Scientist: A lone tryptophan marks this site, in a loop beside a helical surface rich in alanine and leucine. The target is a lysozyme from Mucilaginibacter.

The target sequence: MVKRQRRDAGVWTIGYGSIRYHDGKQVKPGDQLASEVQADALFRNTMGQYEDAVNQAVKVPLTQNQFDALVSFTYNEGTGALQGSTLLVKLNEKNYTEAAAHFLAWDKITDPKTGNKIICDTLVQRRREESQLFLAA

The starting nanobody: QVQLVESGGGLVQAGGSLRLSCAASGSTSGIRLMGWYRQAPGKQRDFLAVISYYGVTLYADSVKGRFTISRDNAKNTAYLQMNSLKVEDTAVYYCAAMTHSEDTFSYWGQGTQVTVSS

Here is the predicted structure of the unmutated complex.
Amino acid sequence: MVKRQRRDAGVWTIGYGSIRYHDGKQVKPGDQLASEVQADALFRNTMGQYEDAVNQAVKVPLTQNQFDALVSFTYNEGTGALQGSTLLVKLNEKNYTEAAAHFLAWDKITDPKTGNKIICDTLVQRRREESQLFLAA
Amino acid sequence: QVQLVESGGGLVQAGGSLRLSCAASGSTSGIRLMGWYRQAPGKQRDFLAVISYYGVTLYADSVKGRFTISRDNAKNTAYLQMNSLKVEDTAVYYCAAMTHSEDTFSYWGQGTQVTVSS
Repeated sequence: MVKRQRRDAGVWTIGYGSIRYHDGKQVKPGDQLASEVQADALFRNTMGQYEDAVNQAVKVPLTQNQFDALVSFTYNEGTGALQGSTLLVKLNEKNYTEAAAHFLAWDKITDPKTGNKIICDTLVQRRREESQLFLAA
Repeated sequence: QVQLVESGGGLVQAGGSLRLSCAASGSTSGIRLMGWYRQAPGKQRDFLAVISYYGVTLYADSVKGRFTISRDNAKNTAYLQMNSLKVEDTAVYYCAAMTHSEDTFSYWGQGTQVTVSS
């Protein structure tokens, strides 16, 4: 089975502890990558676990856009969030549009002062963008 | 602890319009998403539209361009404006709500019948 991979190059980053070279060394500020190929390899190495989680959890066909949206969600919320989500349930029923609507449920962070869930505007926008990508053919 | 009551259903000729309302009561301060579904006889319940507290909307392809979801947060009410109705739109229409602590629609209304005649 051909493994699905994320192709959204606009999401890659260089930062402390976020990305590792193929040999396992952490990418540090001031590092220069030798080529676009090297940068893409670092991004894919970092994202591979989330791609694998999506491929293992999803039992129905996905377009590239749908796959990318799910990987973005899973990276941001974690693999456990994907596994336990109503989004995934609806998706595996082939209810693609309803699954897209359930991205919108994931717009909260935990307030460190109170422990309560609060709406995070950055997540509101991210979930909207992910749902729109998911629905774009 | 959220109760939803739909209204505005009825009989309409094809090509006509209807506006459905869904009034929420009870512990409404935590409602994040409100949505509309429908169920035709012998079919599964179909997703139609959703609206977030901040007005983000999403529609099923079958109704996009014809139906418009909106909400009035002060009244805890969602609306479904249905234009260019077709016989295929005949169904029981359900309002649903999702609170801030959930990722699924746990609150449902009793439904309102919409019948589109040719």

How should we read the results?

Colleague: All structures and outcomes here are computational predictions from a structural model, plausible but not verified by measurement. Numbering is sequential along each chain, not an antibody scheme. Swaps are always in the nanobody, and each step is compared with the reference, the best design so far.

Scientist: What does Leu33Ser + Val56Pro + Tyr59Arg do?

Colleague: It is strongly disfavored by the calculation, with no reliable pose. In the reference, CDR1's Leu33 and CDR2's Val56 both lean on target Leu104, while Tyr59 only grazes target Thr97. Serine offers less nonpolar surface and proline constrains the backbone, so either could disturb that packing.

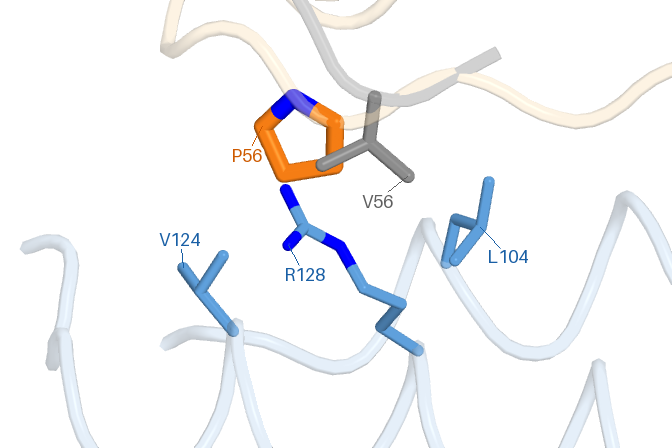
Val56Pro near target Leu104, Val124 and Arg128, with the old side chain gray, the new one orange and target residues blue. Only one of the repeated predictions is pictured each time, with dashes for its possible hydrogen bonds; the text counts only contacts that most of the models share.

Scientist: And Leu33Glu + Asp103Phe?

Colleague: That ranks far lower, and its placement is uncertain. Glutamate brings a charge where leucine meets target Leu104 and Ala105. Asp103, in CDR3, rests against target Trp106 and hydrogen-bonds to Thr86 through both backbone and side chain. Phenylalanine cannot supply those side-chain bonds.

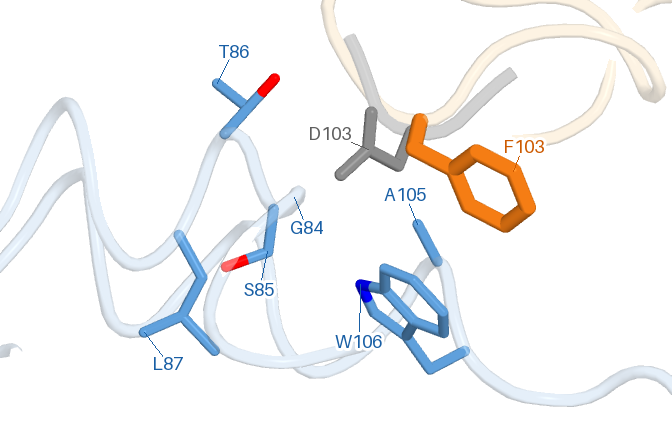
Asp103Phe with target Thr86 and Trp106.

Scientist: How about Leu58Val + Phe105Tyr?

Colleague: The predicted effect is negative. In CDR2, the shorter Val58 keeps target Ala101 and Leu135 but loses Ala100. In CDR3, Tyr105 hardly reaches target His102, which phenylalanine packs against. The binder's His100 also loses its backbone hydrogen bond to target Lys108, although binder Arg32 gains contact there.

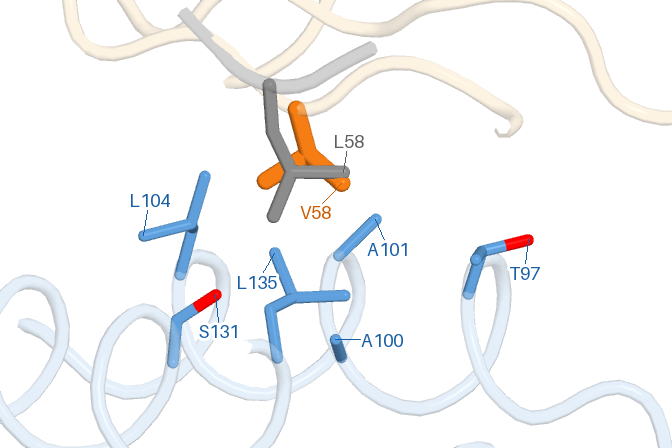
Leu58Val with target Ala100, Ala101 and Leu135.

Scientist: What happens with Leu58Asn + Asp103Met?

Colleague: It is much less likely to bind, by the model, which finds no convincing arrangement. Asparagine puts a polar amide where leucine covers a nonpolar patch, and methionine lacks the carboxylate that engages target Thr86. Either could be costly.

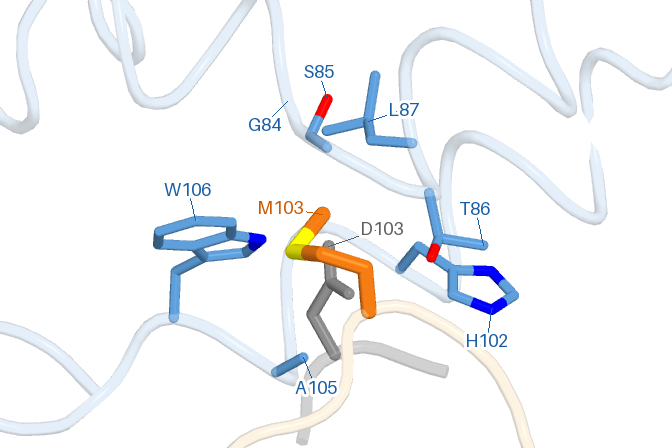
Asp103Met laid onto the earlier design's pose, near target Thr86 and Trp106.

Scientist: And Leu58Ala + His100Tyr + Asp103Thr?

Colleague: It ranks far lower, without a dependable pose. Alanine probably leaves target Leu135 less covered, and threonine may not reproduce aspartate's bonding. His100, in CDR3, bonds to target Lys108 through its backbone, so tyrosine's effect there is hard to judge.

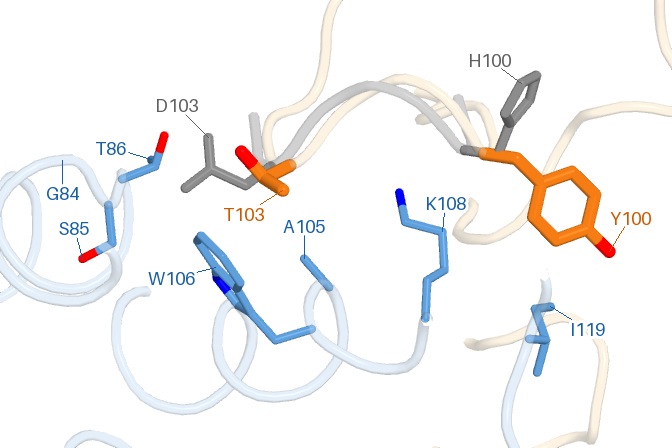
Asp103Thr and His100Tyr with target Thr86, Trp106 and Lys108.

Scientist: Where does Val50Met + His100Arg land?

Colleague: Far lower than the reference. CDR2's Met50 keeps valine's contact with target Ala101 and adds Leu104, which the binder's Leu58 now touches too. Arg100 lies against target Lys108 without the backbone bond. Crowding by methionine is possible, but the contacts don't explain so large a drop.

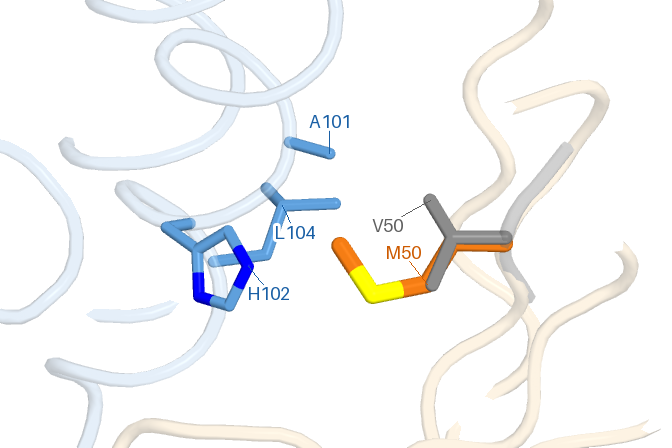
Val50Met with target Ala101, His102 and Leu104.

Scientist: What about Val50Met + Tyr59Asp + Thr104Gly?

Colleague: This is predicted to destabilize the complex greatly, and no clear pose emerges. Glycine removes the CDR3 side chain resting on target Thr86, and aspartate adds charge at the rim. Methionine recurs, which suggests limited room over target Ala101, though it is never tested alone.

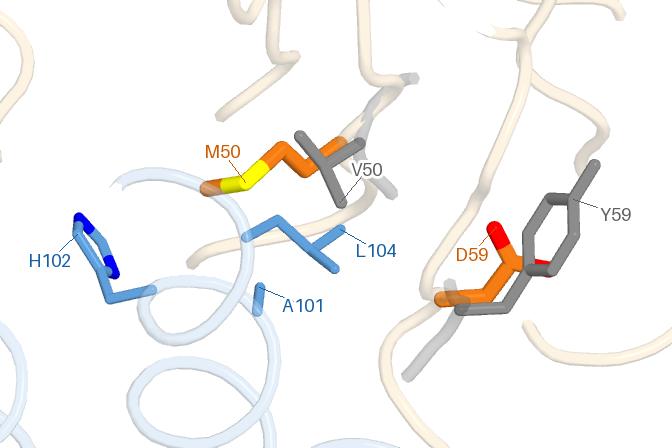
Val50Met and Tyr59Asp, with target Ala101, His102 and Leu104.

Scientist: Suppose we take Leu33Phe + Leu58Phe + Phe105Trp?

Colleague: The calculation strongly disfavors it. Phe33 keeps leucine's partners and Phe58 adds target Leu104 and Ser131, but Trp105 only brushes target Glu98 and His102. Elsewhere, binder Phe47, Tyr54 and Met98 lose target Ala101, Ile119 and Ala105, respectively. The larger rings may prop the surfaces apart.

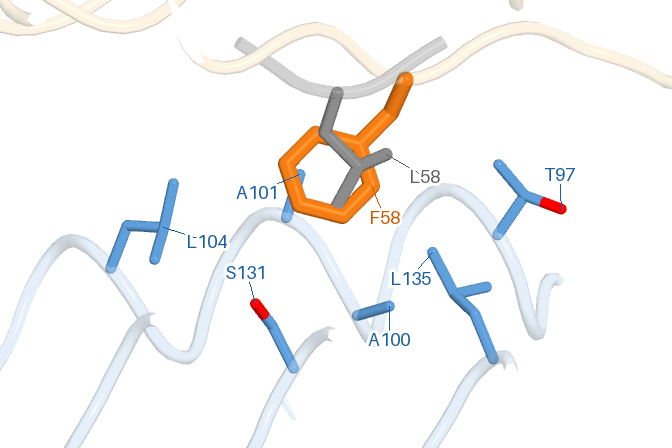
Leu58Phe with target Ala100, Leu104, Ser131 and Leu135.

Scientist: And Tyr54Phe + Leu58Tyr + Thr104Val?

Colleague: The predicted effect is strongly negative. Tyr58 trades target Ala100 for Leu104 and a hydrogen bond to Ser131, while Val104 still meets target Thr86. CDR2's Phe54 keeps target Val124 but loses Ile119, and binder Leu33 loses target Ala105. The new bond may not repay the lost packing.

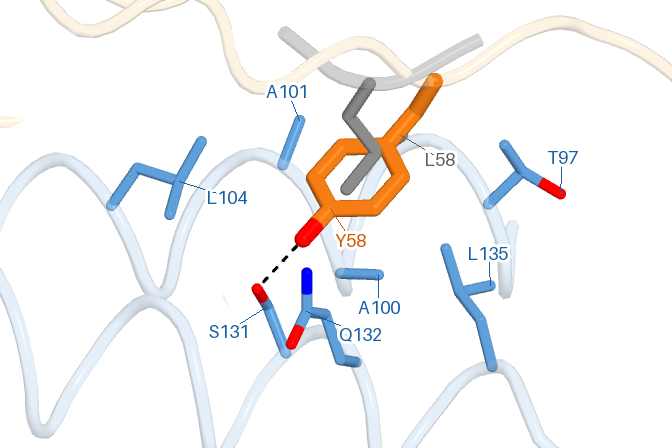
Leu58Tyr with target Leu104, Ser131 and Leu135.

Scientist: How does Arg32Phe + Tyr54Ile fare?

Colleague: It ranks much lower. Arg32, in CDR1, forms a salt bridge with target Asp107 and touches Ile119; phenylalanine gives up both for target Leu104 and Ala105, perhaps displacing binder Leu33 from the latter. Ile54 scarcely reaches target Val124. Binder Tyr53 picks up target Ile119, but CDR3 loses packing against target Trp106 and His102.

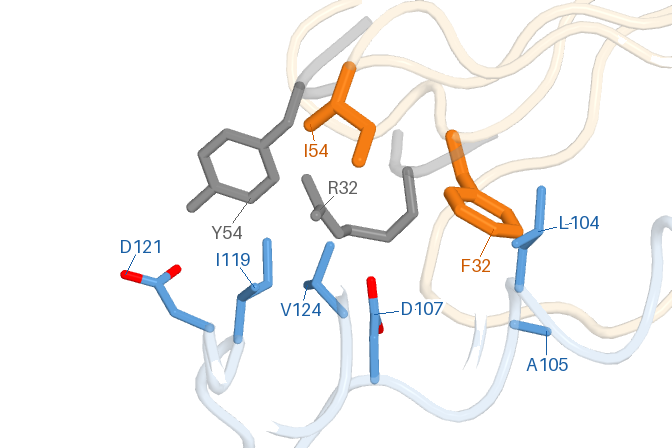
Arg32Phe and Tyr54Ile with target Ala105, Asp107, Ile119 and Val124.

Scientist: And Arg32Tyr + Tyr54Trp + Tyr59Trp?

Colleague: The calculation disfavors that. Tyr32 keeps target Ile119 and replaces the Asp107 salt bridge with a hydrogen bond. Trp54 holds target Ile119 but loses Val124, and Trp59 stays peripheral. Binder Asp103 gains a backbone bond to target His102, while binder His100 loses its own to Lys108. The added bulk seems to buy little.

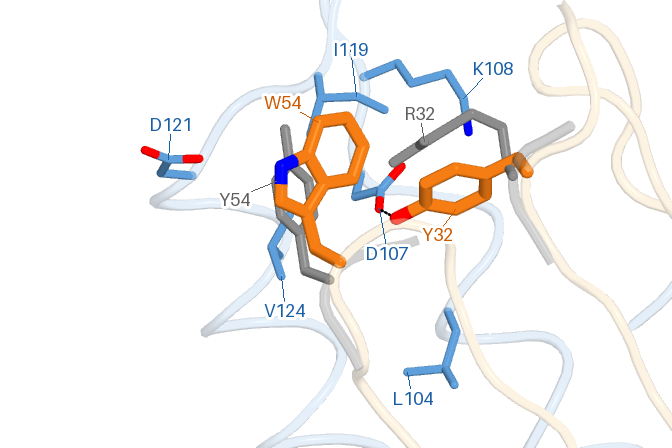
Arg32Tyr and Tyr54Trp with target Asp107, Ile119 and Val124.

Scientist: What does Leu33Ile + Phe105Leu give?

Colleague: A design much less likely to bind, by the model, with no settled pose. Both positions stay hydrophobic, so shape may matter. Isoleucine branches closer to the backbone and may fit target Leu104 and Ala105 differently, while leucine offers no flat ring to target His102.

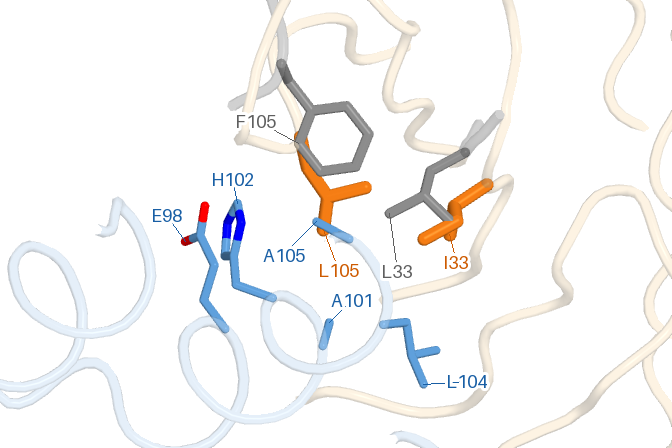
Leu33Ile and Phe105Leu with target His102, Leu104 and Ala105.

Scientist: What about Leu58Val + His100Lys + Glu102Ser?

Colleague: It ranks higher and becomes the reference, with all three swaps carried forward. Val58 again holds target Ala101 and Leu135 without Ala100. Lys100 lies along target Lys108 in place of the backbone bond, and CDR3 position 102 has no lasting contact before or after. These contacts don't explain the gain, and Val58 also appears in a disfavored step, so no single swap earns the credit.

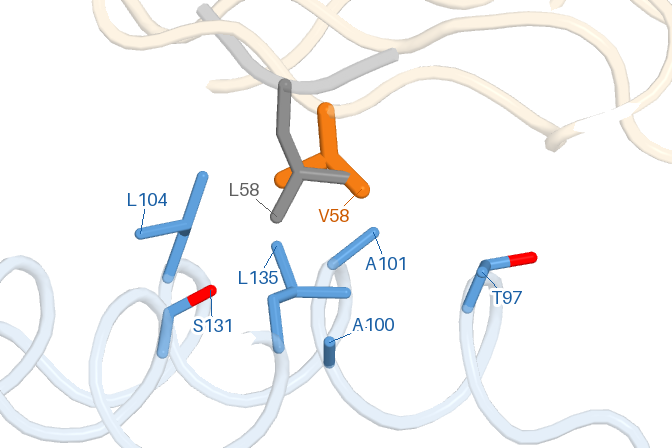
Leu58Val with target Ala100, Ala101 and Leu135.

Scientist: From there, Leu33Gly + Val58Trp?

Colleague: The predicted effect is negative, and large. Trp58 spreads onto target Ala100 and Leu104, hydrogen-bonding to Ser131 and the Ala100 backbone. But Gly33 loses leucine's contacts, binder Val56 leaves target Leu104, and binder Asp103 drops a backbone bond to target Thr86. New contacts, including CDR3's with target His102, apparently cannot compensate.

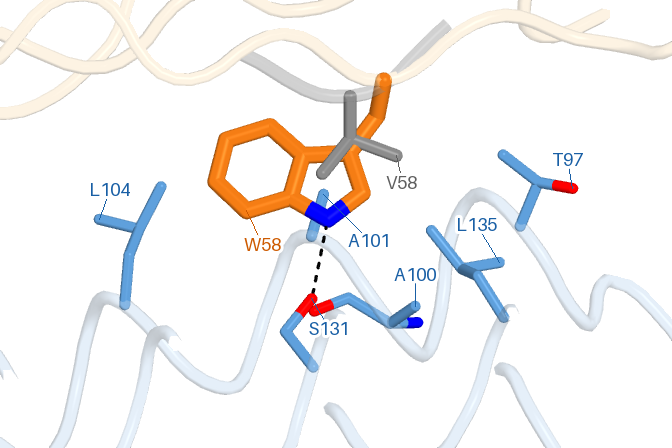
Val58Trp with target Ala100, Leu104, Ser131 and Leu135.

Scientist: And Arg32Val + Tyr54Glu + Asp103Trp?

Colleague: It is heavily disfavored, and the model cannot place it reliably. Valine cannot form the bridge to target Asp107, glutamate brings charge toward target Ile119 and Val124, and tryptophan replaces the small polar partner of target Thr86. Any of these might contribute.

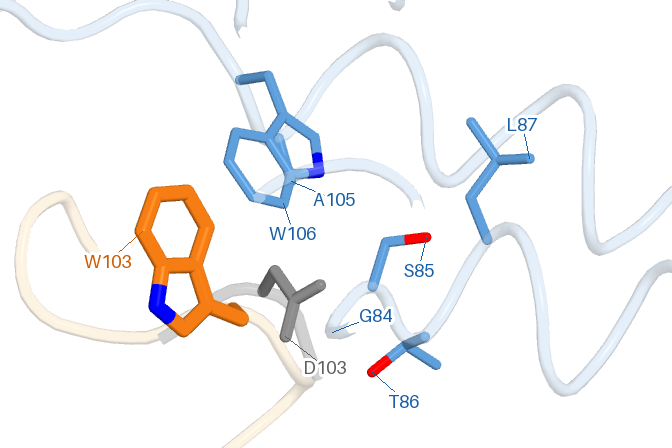
Asp103Trp with target Thr86 and Trp106.

Scientist: How about Leu33Met + Val50Leu + Asp103Lys?

Colleague: This is predicted to destabilize the complex severely, leaving the pose undetermined. Methionine and leucine may reshape the packing over target Ala101, Leu104 and Ala105. Lysine is a donor where aspartate accepts hydrogen bonds, so it probably suits target Thr86 poorly.

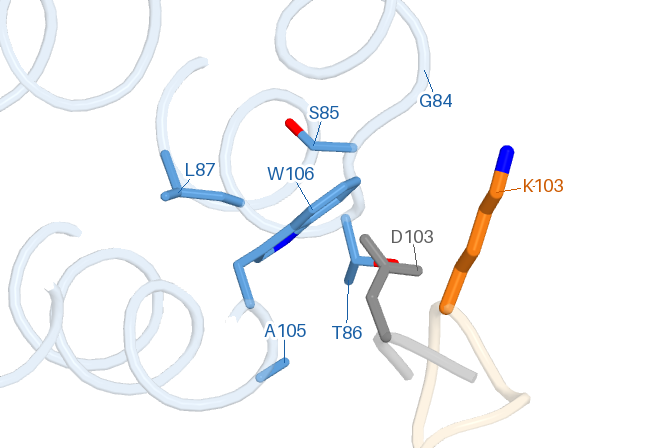
Asp103Lys laid onto the earlier design's pose, near target Thr86 and Trp106.

Scientist: And Val56Leu + Val58Asn?

Colleague: That ranks far lower, again lacking a trustworthy pose. Leucine may be too long where valine meets target Leu104 and Arg128, and asparagine once more puts a polar group beside target Ala101 and Leu135.

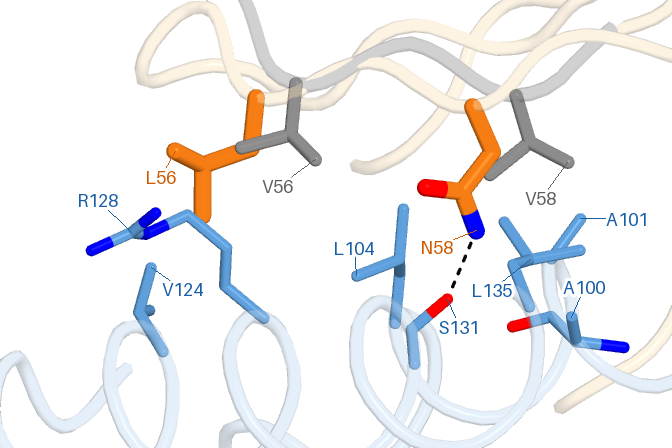
Val58Asn and Val56Leu with target Ala101, Leu104, Arg128 and Leu135.

Scientist: What happens with Arg32Asp + Ser52Asn?

Colleague: The calculation favors it, and both swaps enter the reference. Asp32 keeps target Ile119 and exchanges the salt bridge to Asp107 for one to Lys108, despite sitting near Asp107's like charge. CDR2's position 52 shifts from grazing target Leu104 to grazing Asp107 and Val124. Binder Tyr53 gains target Ile119, and Tyr54 gains target Asp121. The new bridge and extra packing plausibly help, though the swaps aren't separated.

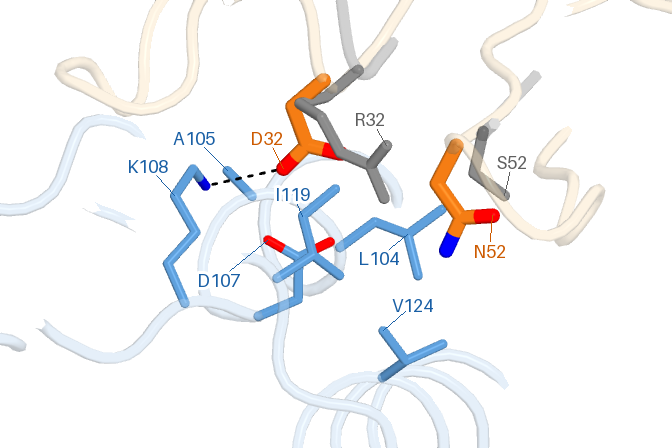
Arg32Asp and Ser52Asn with target Asp107, Lys108, Ile119 and Val124.

Scientist: Which design is best overall?

Colleague: That one, carrying Arg32Asp + Ser52Asn + Leu58Val + His100Lys + Glu102Ser. It ranks far higher than the start, with a confidently predicted interface.

Its sequence: QVQLVESGGGLVQAGGSLRLSCAASGSTSGIDLMGWYRQAPGKQRDFLAVINYYGVTVYADSVKGRFTISRDNAKNTAYLQMNSLKVEDTAVYYCAAMTKSSDTFSYWGQGTQVTVSS

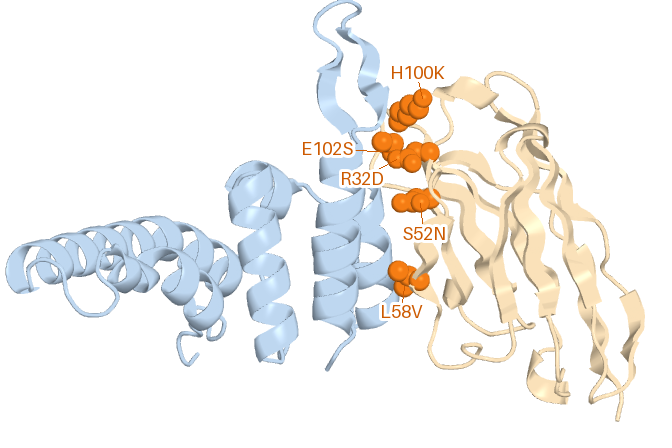
The whole final complex, target pale blue and binder pale orange, with side chains that differ from the start as orange spheres.

Scientist: So what does this target want from a binder?

Colleague: The predictions favor compact nonpolar side chains, Leu33, Val50, Val56 and Val58, over target Ala101, Leu104, Ala105 and Leu135. Framework Phe47 extends that packing, and Tyr37 hydrogen-bonds to target Glu98. On one flank, the binder's Asp103 bonds to target Thr86 beside Trp106, supported by binder Thr104. On the other, Asp32 pairs with target Lys108, while Lys100, Tyr53 and Tyr54 cover target Ile119, with Tyr54 also bonding to target Asp121.

Since the swaps come in groups, the cautions are inferences. The predictions favor leaving binder Leu33, Tyr54 and Asp103 alone, and avoiding longer side chains at binder position 50 and aromatic or polar ones at 58, even when a larger residue adds contacts.